# Design review: a nanobody against a deazaflavin-dependent oxidoreductase

The target is a deazaflavin-dependent oxidoreductase of the nitroreductase family, from Actinomycetota, or possibly one domain of it.

Target sequence: MTGPDNSQVIAEFRANSGRLGGPLAGTPVLLLHHVGARTGTRRVTPLVYSCHAGDRVVVVASNGGEPSDPAWLHNLRTHPDAAVEIGTDVVAVHAAEAGGGERDELWQEVVARYPDVGRFGSRTDRPIPLVVLRRIPAPAEAGSRVVVGGCL

Starting binder, a 124-residue nanobody (VHH): QVQLVESGGGLVQPGGSLRLSCAASGFTFSTYDMGWFRQDPGKEREFVAALLPELGRTAYADSVKGRFTISRDNAKNTLYLQMNNPKPEDTAVYYCARPRGNGIILYPRYVDYWGQGTQVTVSS

Predicted structure:
């Protein structure tokens, strides 16, 4: 998915209200804005996401099946207050890795929606981290809540 | 020297309008993300709106979306906040802000430069 030049994917995303064509047509993608853990430099990374109960957006740190964690995960561990572009909106989010039973439930939901993620998990000894993004500040109660990306 | 000077605050009635200005100097105005924050006494500064030139986008706190509009005039090095249909809850000191070049303007901890602030009071 991110094998091609990320700059090209980012430009397409922004030109088409957050939609991508070709193999990613219809796939929910966000642009994660994250801060380099050592450099302090803002970086932008396109990620496939999924919506889950409790206003949770999940992104998967599969790193294309590579054995090490992707750089954006290390950055979020250090600087968990981040932002996402979804569609044409820019939204402040807090990032937290899912653990324990929550991680197990989310993993089953993610693999059901994205079976290739399950294949990556079976190819590596490391558990693939799941990162939960939640809007900051938390959305208001139902009725007047603005929903972004179908789940934020 | 980076300087940010807010003006245009004052008393406004609910349902009225007010436009805040921020005169900026000492940096390349057109290229930096900039934003507005506000603060009640004894509380932390709260994000209100941001203008993101690289993205060609704006961002707003949920509490002001649809009522406030951030804009700029690059020829005048001036950032604006148009406050339409203000509510008593919008009463605060409003600050113009510029982040460090690699900061996320949505968070006050990434802001390097603040103006001195301008008071907005929405009568009840």
């Amino acid at each position: 998915m991110t094998g091609p030049d990320n700059s090209q994917v980012i430009a397409e995303f922004r030109a088409n209200s957050g939609r991508l064509g070709g193999p990613l047509a219809g796939t929910p993608v966000l642009l994660l804005h994250h801060v380099g853990a050592r450099t302090g430099t803002r970086r932008v990374t396109p990620l496939v996401y999924s919506c889950h109960a409790g206003d949770r957006v999940v992104v998967v740190a599969s790193n294309g099946g590579e054995p090490s964690d992707p750089a954006w995960l290390h950055n979020l561990r250090t600087h968990p207050d981040a932002a996402v572009e979804i569609g044409t909106d820019v939204v402040a989010v807090h990032a937290a890795e899912a653990g324990g039973g929550e991680r197990d439930e989310l993993w089953q939901e993610v693999v059901a929606r994205y079976p290739d993620v399950g294949r990556f998990g079976s190819r590596t000894d490391r558990p693939i981290p799941l990162v939960v993004l939640r809007r900051i500040p938390a959305p208001a109660e139902a009725g007047s809540r603005v929903v972004v990306g179908g789940c934020l | 020297q980076v300087q940010l000077v807010e003006s245009g605050g004052g008393l406004v009635q609910p349902g009225g309008s007010l436009r805040l200005s921020c005169a900026a100097s000492g940096f390349t105005f057109s290229t930096y993300d900039m934003g507005w924050f506000r603060q009640d006494p004894g509380k932390e500064r709260e994000f209100v709106a941001a203008l993101l030139p690289e993205l060609g986008r704006t961002a707003y706190a949920d509490s002001v979306k649809g009522r406030f509009t951030i804009s700029r005039d690059n020829a005048k090095n001036t950032l604006y906040l148009q406050m339409n249909n203000p509510k008593p809850e919008d009463t605060a000191v409003y600050y113009c802000a510029r982040p460090r070049g690699n900061g996320i303007i949505l968070y006050p901890r990434y802001v390097d430069y603040w103006g001195q602030g301008t008071q907005v009071t929405v009568s009840s």

The site lies mostly on the target's strands, where small nonpolar residues (Val35, Ala82, Ala83, Val90, Val91, Ala92) sit among charged ones (Arg42, Asp81, Glu85, Arg135). A helix contributes Arg14, and loops contribute Thr88 and Ile136. Numbering is sequential along each chain, without an antibody scheme.

All structures and binding outcomes here are computed predictions, and none comes from an assay.

## 1. Phenylalanine in place of Tyr107

This mutation removes the hydroxyl from an aromatic ring in the binder's CDR3. The starting design has no reliable placement on the target, so no contacts can be assigned to Tyr107.

For this binder, phenylalanine is predicted to help binding greatly, and the variant becomes the working design. Phe107 rests against target Asp81, Ala82, Ala92 and Ile136. This largely nonpolar patch probably suits a bare ring, whereas a hydroxyl might have to shed water without finding a good partner.

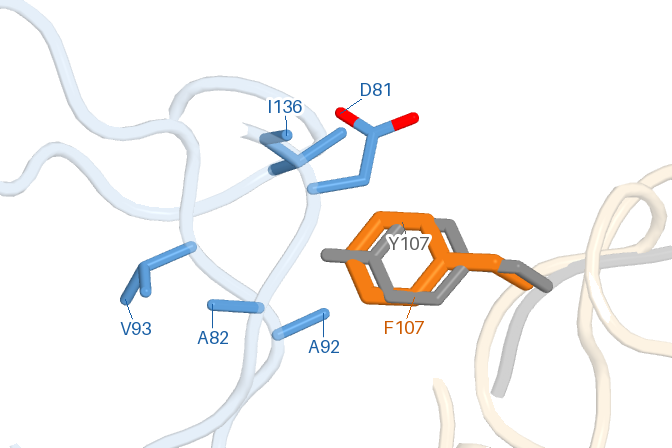
Phenylalanine (orange) in place of binder Tyr107 (gray), with target Asp81, Ala82, Ala92, Val93 and Ile136 in blue. These views use one predicted model apiece and draw its polar contacts as dashes; the discussion ignores those that don't recur across predictions.

## 2. Valine in place of Leu106, methionine in place of Phe107

Two CDR3 neighbors change together. Leu106 touches target Ala92, which is also part of the patch beneath Phe107.

The doubly mutated form is predicted to grip the target far less tightly, and the working design stands. The variant cannot be placed with confidence. Both new residues are hydrophobic, which suggests that reach or shape also matters, though the loss cannot be assigned to either mutation alone.

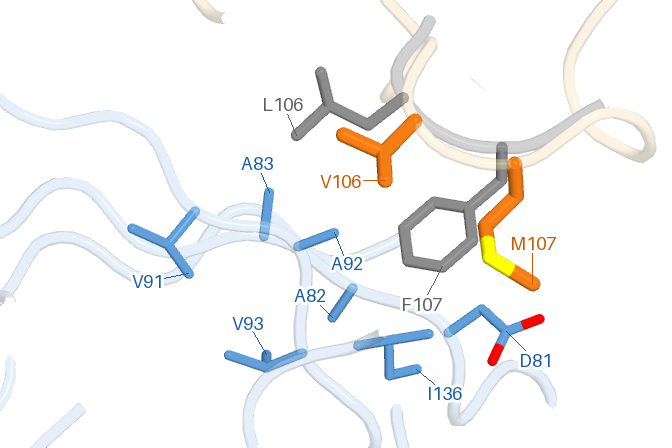
Valine and methionine in place of Leu106 and Phe107, laid onto the earlier pose near target Asp81, Ala82, Ala92 and Ile136.

## 3. Isoleucine in place of Leu52

Leu52, in the binder's CDR2, lies against target Val90. Isoleucine has the same size but branches closer to the backbone.

Once isoleucine is introduced, the modelled binder becomes neither appreciably tighter nor weaker, and the working design keeps leucine. Ile52 still meets Val90, and binder Asn102 picks up a contact with target Thr41. The two isomers apparently cover the valine about equally well.

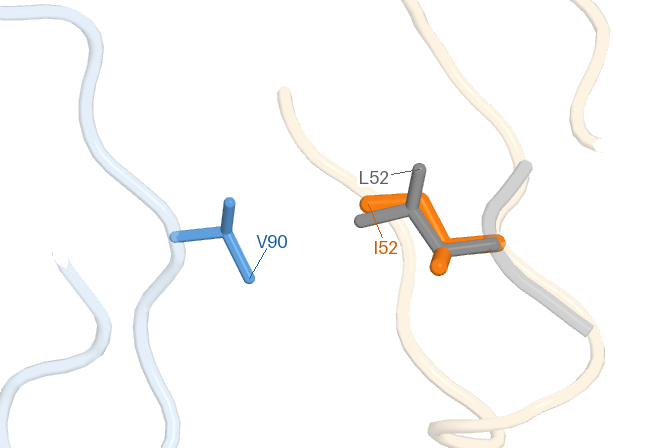
Isoleucine in place of Leu52, beside target Val90.

## 4. Glutamine in place of Tyr110

Tyr110, in CDR3, lies against target Val35 and Asp81 and forms a hydrogen bond with the Asp81 backbone.

Glutamine is predicted to hinder binding severely and is not kept. No dependable binding position emerges. Although glutamine can form hydrogen bonds, it probably lacks the reach and flat surface to serve both target residues.

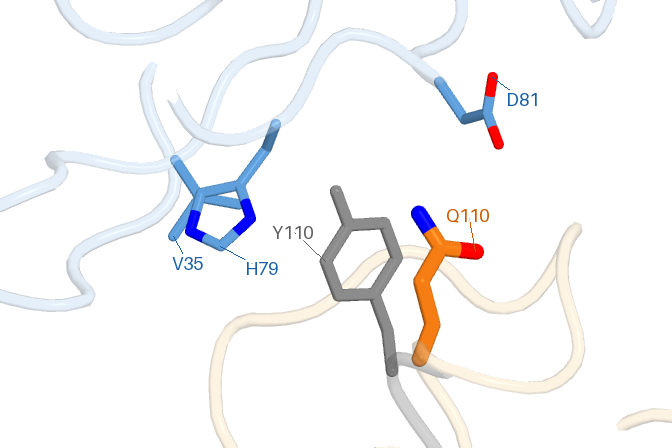
Glutamine in place of Tyr110, with target Val35, His79 and Asp81.

## 5. Leucine in place of Asn102, proline in place of Arg109

Both positions are in CDR3. Asn102 touches target Arg42, and their backbones share a hydrogen bond. Arg109 lies against target Asp81 and forms a salt bridge with it.

This form of the binder is expected to hold the target far less tightly, so neither mutation carries forward. Its placement is uncertain. Proline removes the positive charge and may distort the loop, but leucine could also contribute.

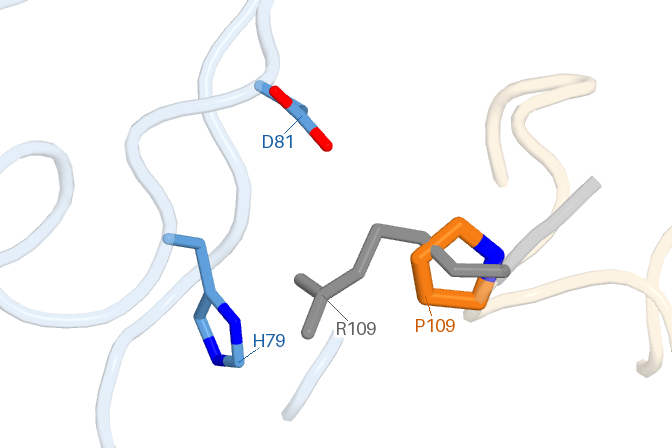
Proline in place of Arg109, laid onto the earlier pose beside target His79 and Asp81.

## 6. Leucine in place of Arg109

Here binder Arg109, the salt-bridge partner of target Asp81, changes alone.

With leucine introduced, the nanobody becomes a weaker binder in the prediction, and arginine stays. Leu109 makes no consistent contact with the target. The likely cost is the lost charge pair, which a shorter, neutral side chain cannot replace.

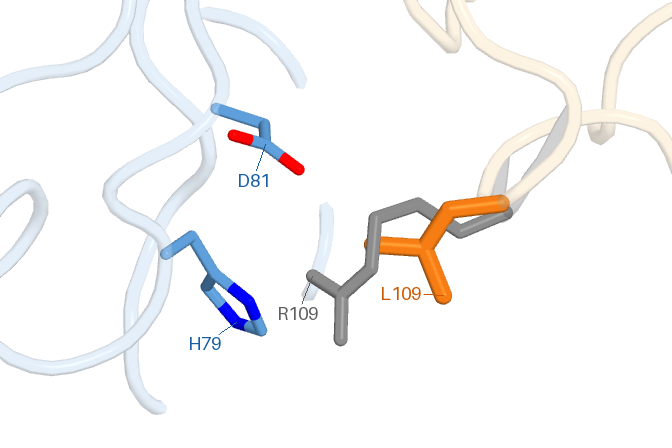
Leucine in place of Arg109, with target His79 and Asp81.

## 7. Threonine in place of Asp33

Asp33, in the binder's CDR1, forms a salt bridge with target Arg42. Threonine is also small and polar, but uncharged.

For this binder, threonine is computed to hinder binding greatly, and the working design is unchanged. The variant finds no convincing position on the target. Polarity alone seems insufficient opposite Arg42, where the negative charge probably helps anchor the binder.

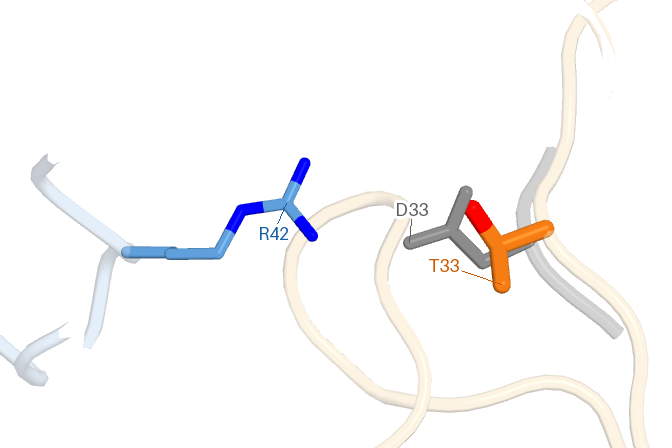
Threonine in place of Asp33, laid onto the earlier pose beside target Arg42.

## 8. Leucine in place of Tyr110

A purely nonpolar side chain replaces the CDR3 tyrosine that touches target Val35 and hydrogen-bonds to the backbone of target Asp81.

The Leu110 form is predicted to grip far less tightly and is set aside. It cannot be reliably positioned. Since neither glutamine nor leucine substitutes, the position probably depends on tyrosine's long, flat ring, its hydroxyl, or both.

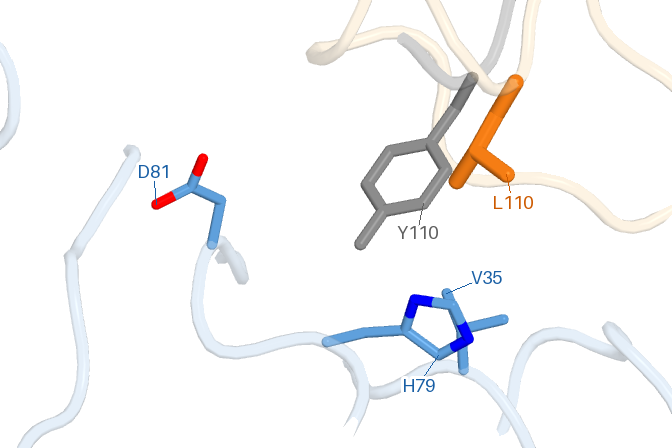
Leucine in place of Tyr110, with target Val35, His79 and Asp81.

## 9. Lysine in place of Phe107

This mutation puts a flexible, positive side chain where the CDR3 ring covers target Asp81, Ala82, Ala92 and Ile136.

Once lysine is introduced, the modelled binder becomes far weaker, so phenylalanine remains. No trustworthy arrangement of the complex results. Despite the nearby aspartate, the patch seems to need a nonpolar ring, a reading that also fits the tyrosine and methionine versions.

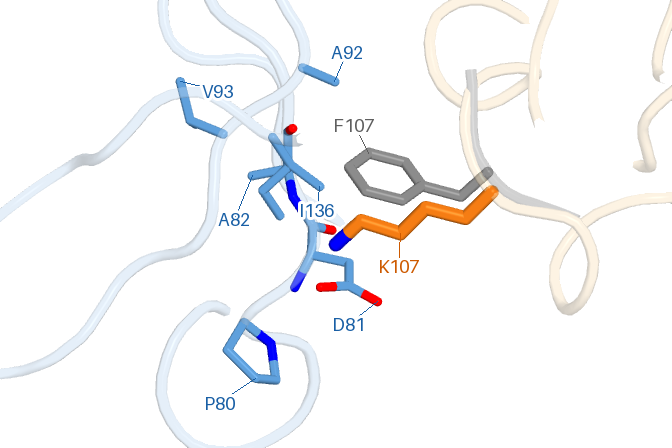
Lysine in place of Phe107, laid onto the earlier pose near target Asp81, Ala82, Ala92 and Ile136.

## 10. Tryptophan in place of Glu54

Glu54, in the binder's CDR2, only grazes target Arg42.

Tryptophan is predicted to hinder binding severely and is not adopted. The binder's placement becomes uncertain, which the loss of so slight a contact does not explain. The bulky ring may not fit, or the negative charge may matter near target Arg14 and Arg42.

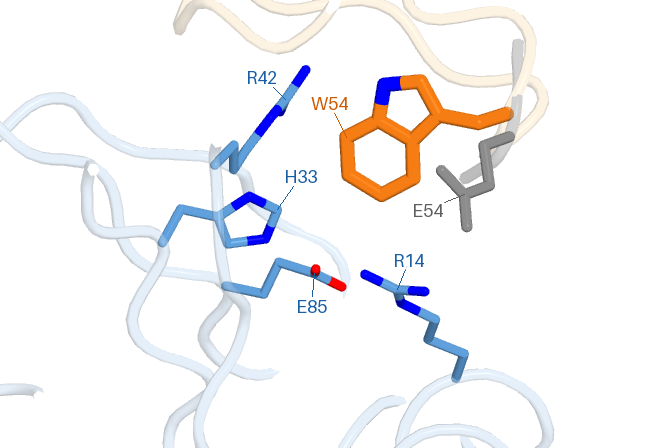
Tryptophan in place of Glu54, with target Arg14, His33, Arg42 and Glu85.

## 11. Phenylalanine in place of Leu52

A larger, aromatic side chain replaces the CDR2 leucine that rests on target Val90.

The Phe52 form is predicted to grip the target far more tightly and becomes the working design. Its partner is still Val90, while binder framework Lys65 now lies near target Arg135, a pairing of like charges. These contacts do not explain so large a gain. The ring may cover the valine more fully than leucine or isoleucine can.

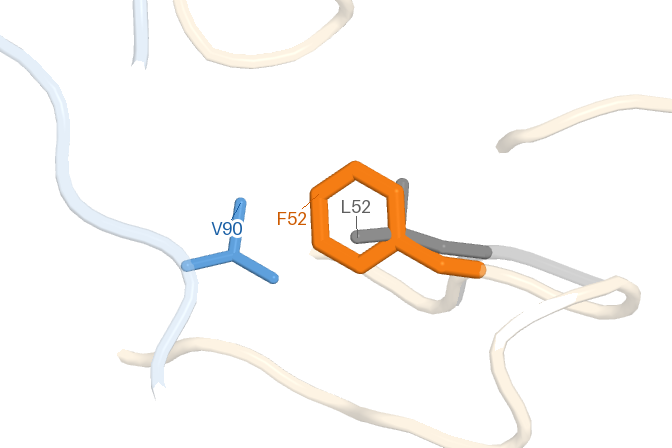
Phenylalanine in place of Leu52, beside target Val90.

## 12. Histidine in place of Leu106

Leu106, in CDR3, touches target Ala92. Histidine offers a small, polar ring.

With histidine introduced, the binder is expected to become far weaker, and the mutation is dropped. His106 has no stable target contact, and the whole binder shifts. Its Asp33 and Asp62 lose their salt bridges to target Arg42 and Arg135, and its Phe52 leaves target Val90. Binder Thr31 now hydrogen-bonds to Arg42, and binder Tyr32 leans on the same arginine. A polar ring probably sits poorly on the nonpolar surface around Ala92.

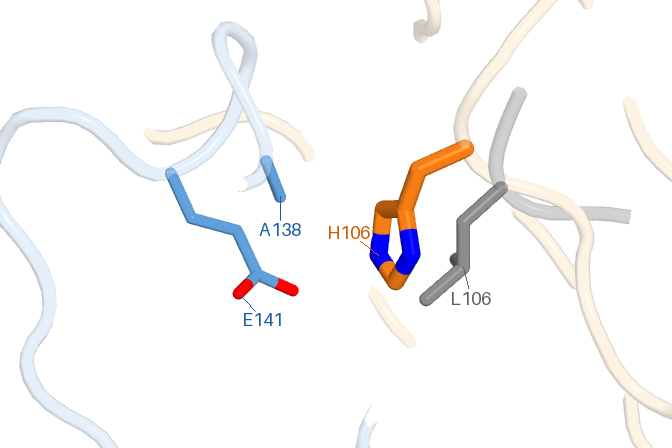
Histidine in place of Leu106, with the earlier binder laid onto the new pose near target Ala138 and Glu141.

## 13. Proline in place of Asn102

In the working design, Asn102 of CDR3 touches target Arg42 and makes a backbone hydrogen bond to it.

For this binder, proline is predicted to hinder binding greatly, and asparagine stays. The variant has no well-defined position. Proline restricts the backbone and lacks an amide hydrogen, so it may disrupt the hydrogen bond or the loop shape that supports it.

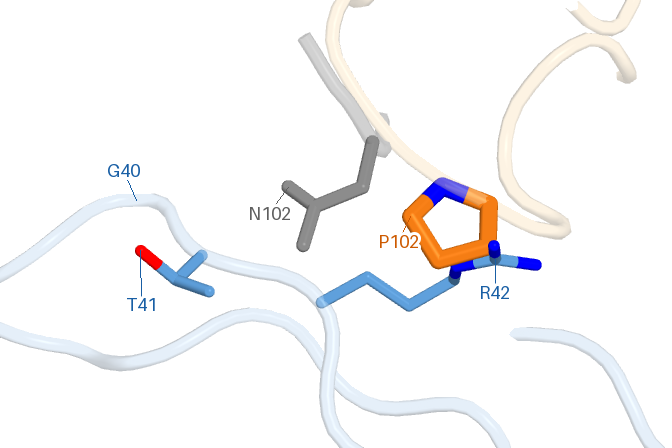
Proline in place of Asn102, laid onto the earlier pose beside target Gly40, Thr41 and Arg42.

## 14. Isoleucine in place of Leu55, phenylalanine in place of Leu106

Leu55, in CDR2, contacts target Arg14 and Glu85. Leu106, in CDR3, contacts target Ala92.

The form carrying both mutations is computed to grip more tightly and becomes the working design. Ile55 meets target Glu85 and Val90, while Phe106 spreads across target Ala83, Val90, Val91 and Ala92. Binder Glu54 gains a salt bridge with target Arg14. Meanwhile, binder Arg57 loses a hydrogen bond to the backbone of target Thr88, and binder Asn102 no longer presses against target Arg42.

Broader nonpolar coverage and the new charge pair plausibly outweigh those losses. Neither mutation is tested alone, so the credit belongs to the pair.

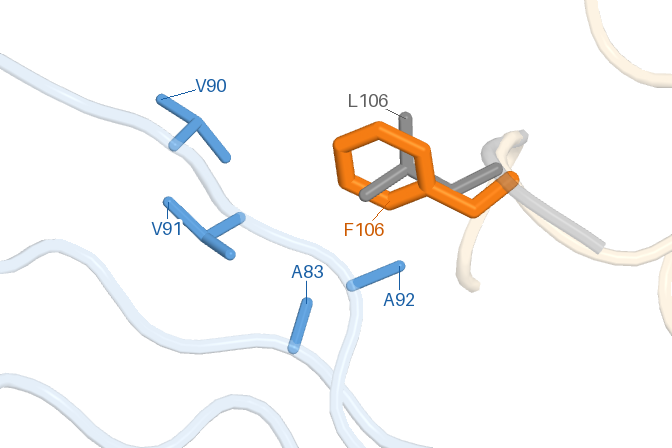
Phenylalanine in place of Leu106, with target Ala83, Val90, Val91 and Ala92.

## 15. Arginine in place of Ile55

A long, positive side chain replaces the CDR2 isoleucine that lies against target Glu85 and Val90.

Once arginine is introduced, the nanobody becomes a weaker predicted binder, and isoleucine is retained. Arg55 hydrogen-bonds to the backbone of target Arg14 and touches target Ala15. Binder Glu54 also settles against Arg14, and binder Arg57 gains a salt bridge with Glu85. These additions apparently do not repay the isoleucine's lost packing.

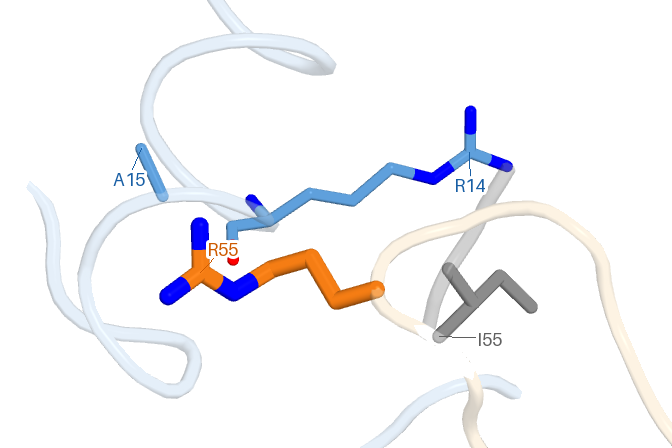
Arginine in place of Ile55, with the earlier binder laid onto the new pose near target Arg14 and Ala15.

## 16. Lysine in place of Arg57

Arg57, in CDR2, rests against target Thr88. Lysine preserves its positive charge.

For this binder, the mutation is predicted to be roughly binding-neutral, and the working design keeps arginine. Lys57 touches target Thr88 and Val90. Either long, basic side chain seems adequate here.

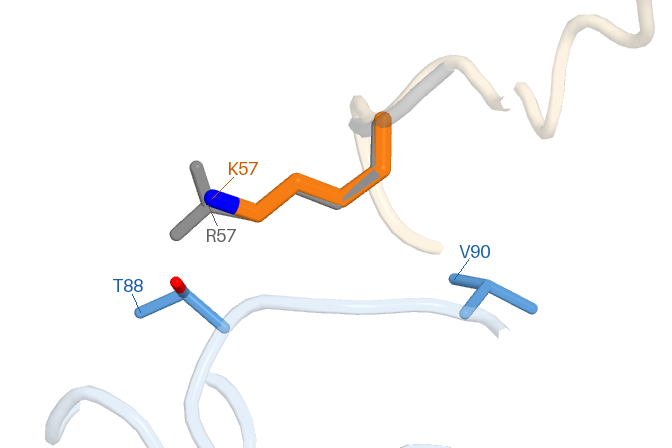
Lysine in place of Arg57, with target Thr88 and Val90.

## The resulting design

The best design overall is variant 14, which differs from the start by Phe52, Ile55, Phe106 and Phe107. It is predicted to bind far better than the starting design, and its interface is modelled with confidence.

Final sequence: QVQLVESGGGLVQPGGSLRLSCAASGFTFSTYDMGWFRQDPGKEREFVAALFPEIGRTAYADSVKGRFTISRDNAKNTLYLQMNNPKPEDTAVYYCARPRGNGIIFFPRYVDYWGQGTQVTVSS

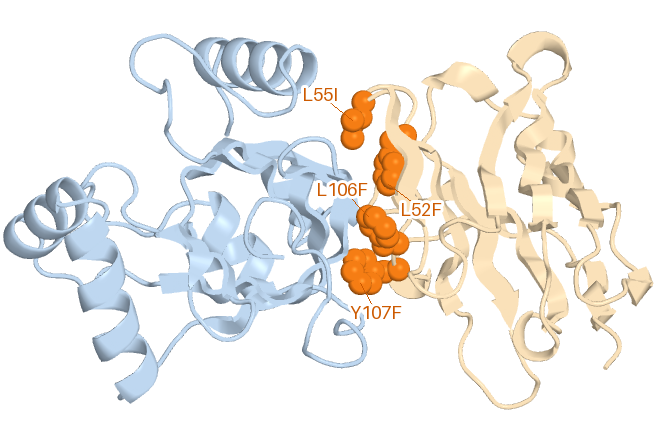
The whole final complex, with the target in pale blue, the binder in pale orange and the side chains that differ from the start as orange spheres.

## What this target wants from a binder

The predictions favor nonpolar rings over the target's alanine- and valine-rich strands. Binder Phe107, on target Ala82, Ala92 and Ile136, and binder Phe52, on target Val90, each bring a large predicted gain alone. Binder Phe106 and Ile55 extend that coverage and are supported as a pair. Binder Ile104 contacts target His33, Val35, Arg42 and Ala82, but is untested.

Around this core, the predictions favor specific polar partners: an acid at binder position 33 for target Arg42, arginine at 109 for target Asp81, and tyrosine at 110 for target Val35 and the Asp81 backbone. They also favor keeping binder Glu54 opposite target Arg14, and binder Asn102 with its backbone hydrogen bond to Arg42. Binder position 57 accepts arginine or lysine. In the framework, Asp62 pairs with target Arg135 and Lys65 brings a like charge close to it, but no variant tests either.

The mutations to avoid, on these predictions, are polar or charged side chains at binder positions 55, 106 and 107, removal of the charge at 33 or 109, smaller nonaromatic replacements for Tyr110, tryptophan at 54, and proline at 102 and possibly 109.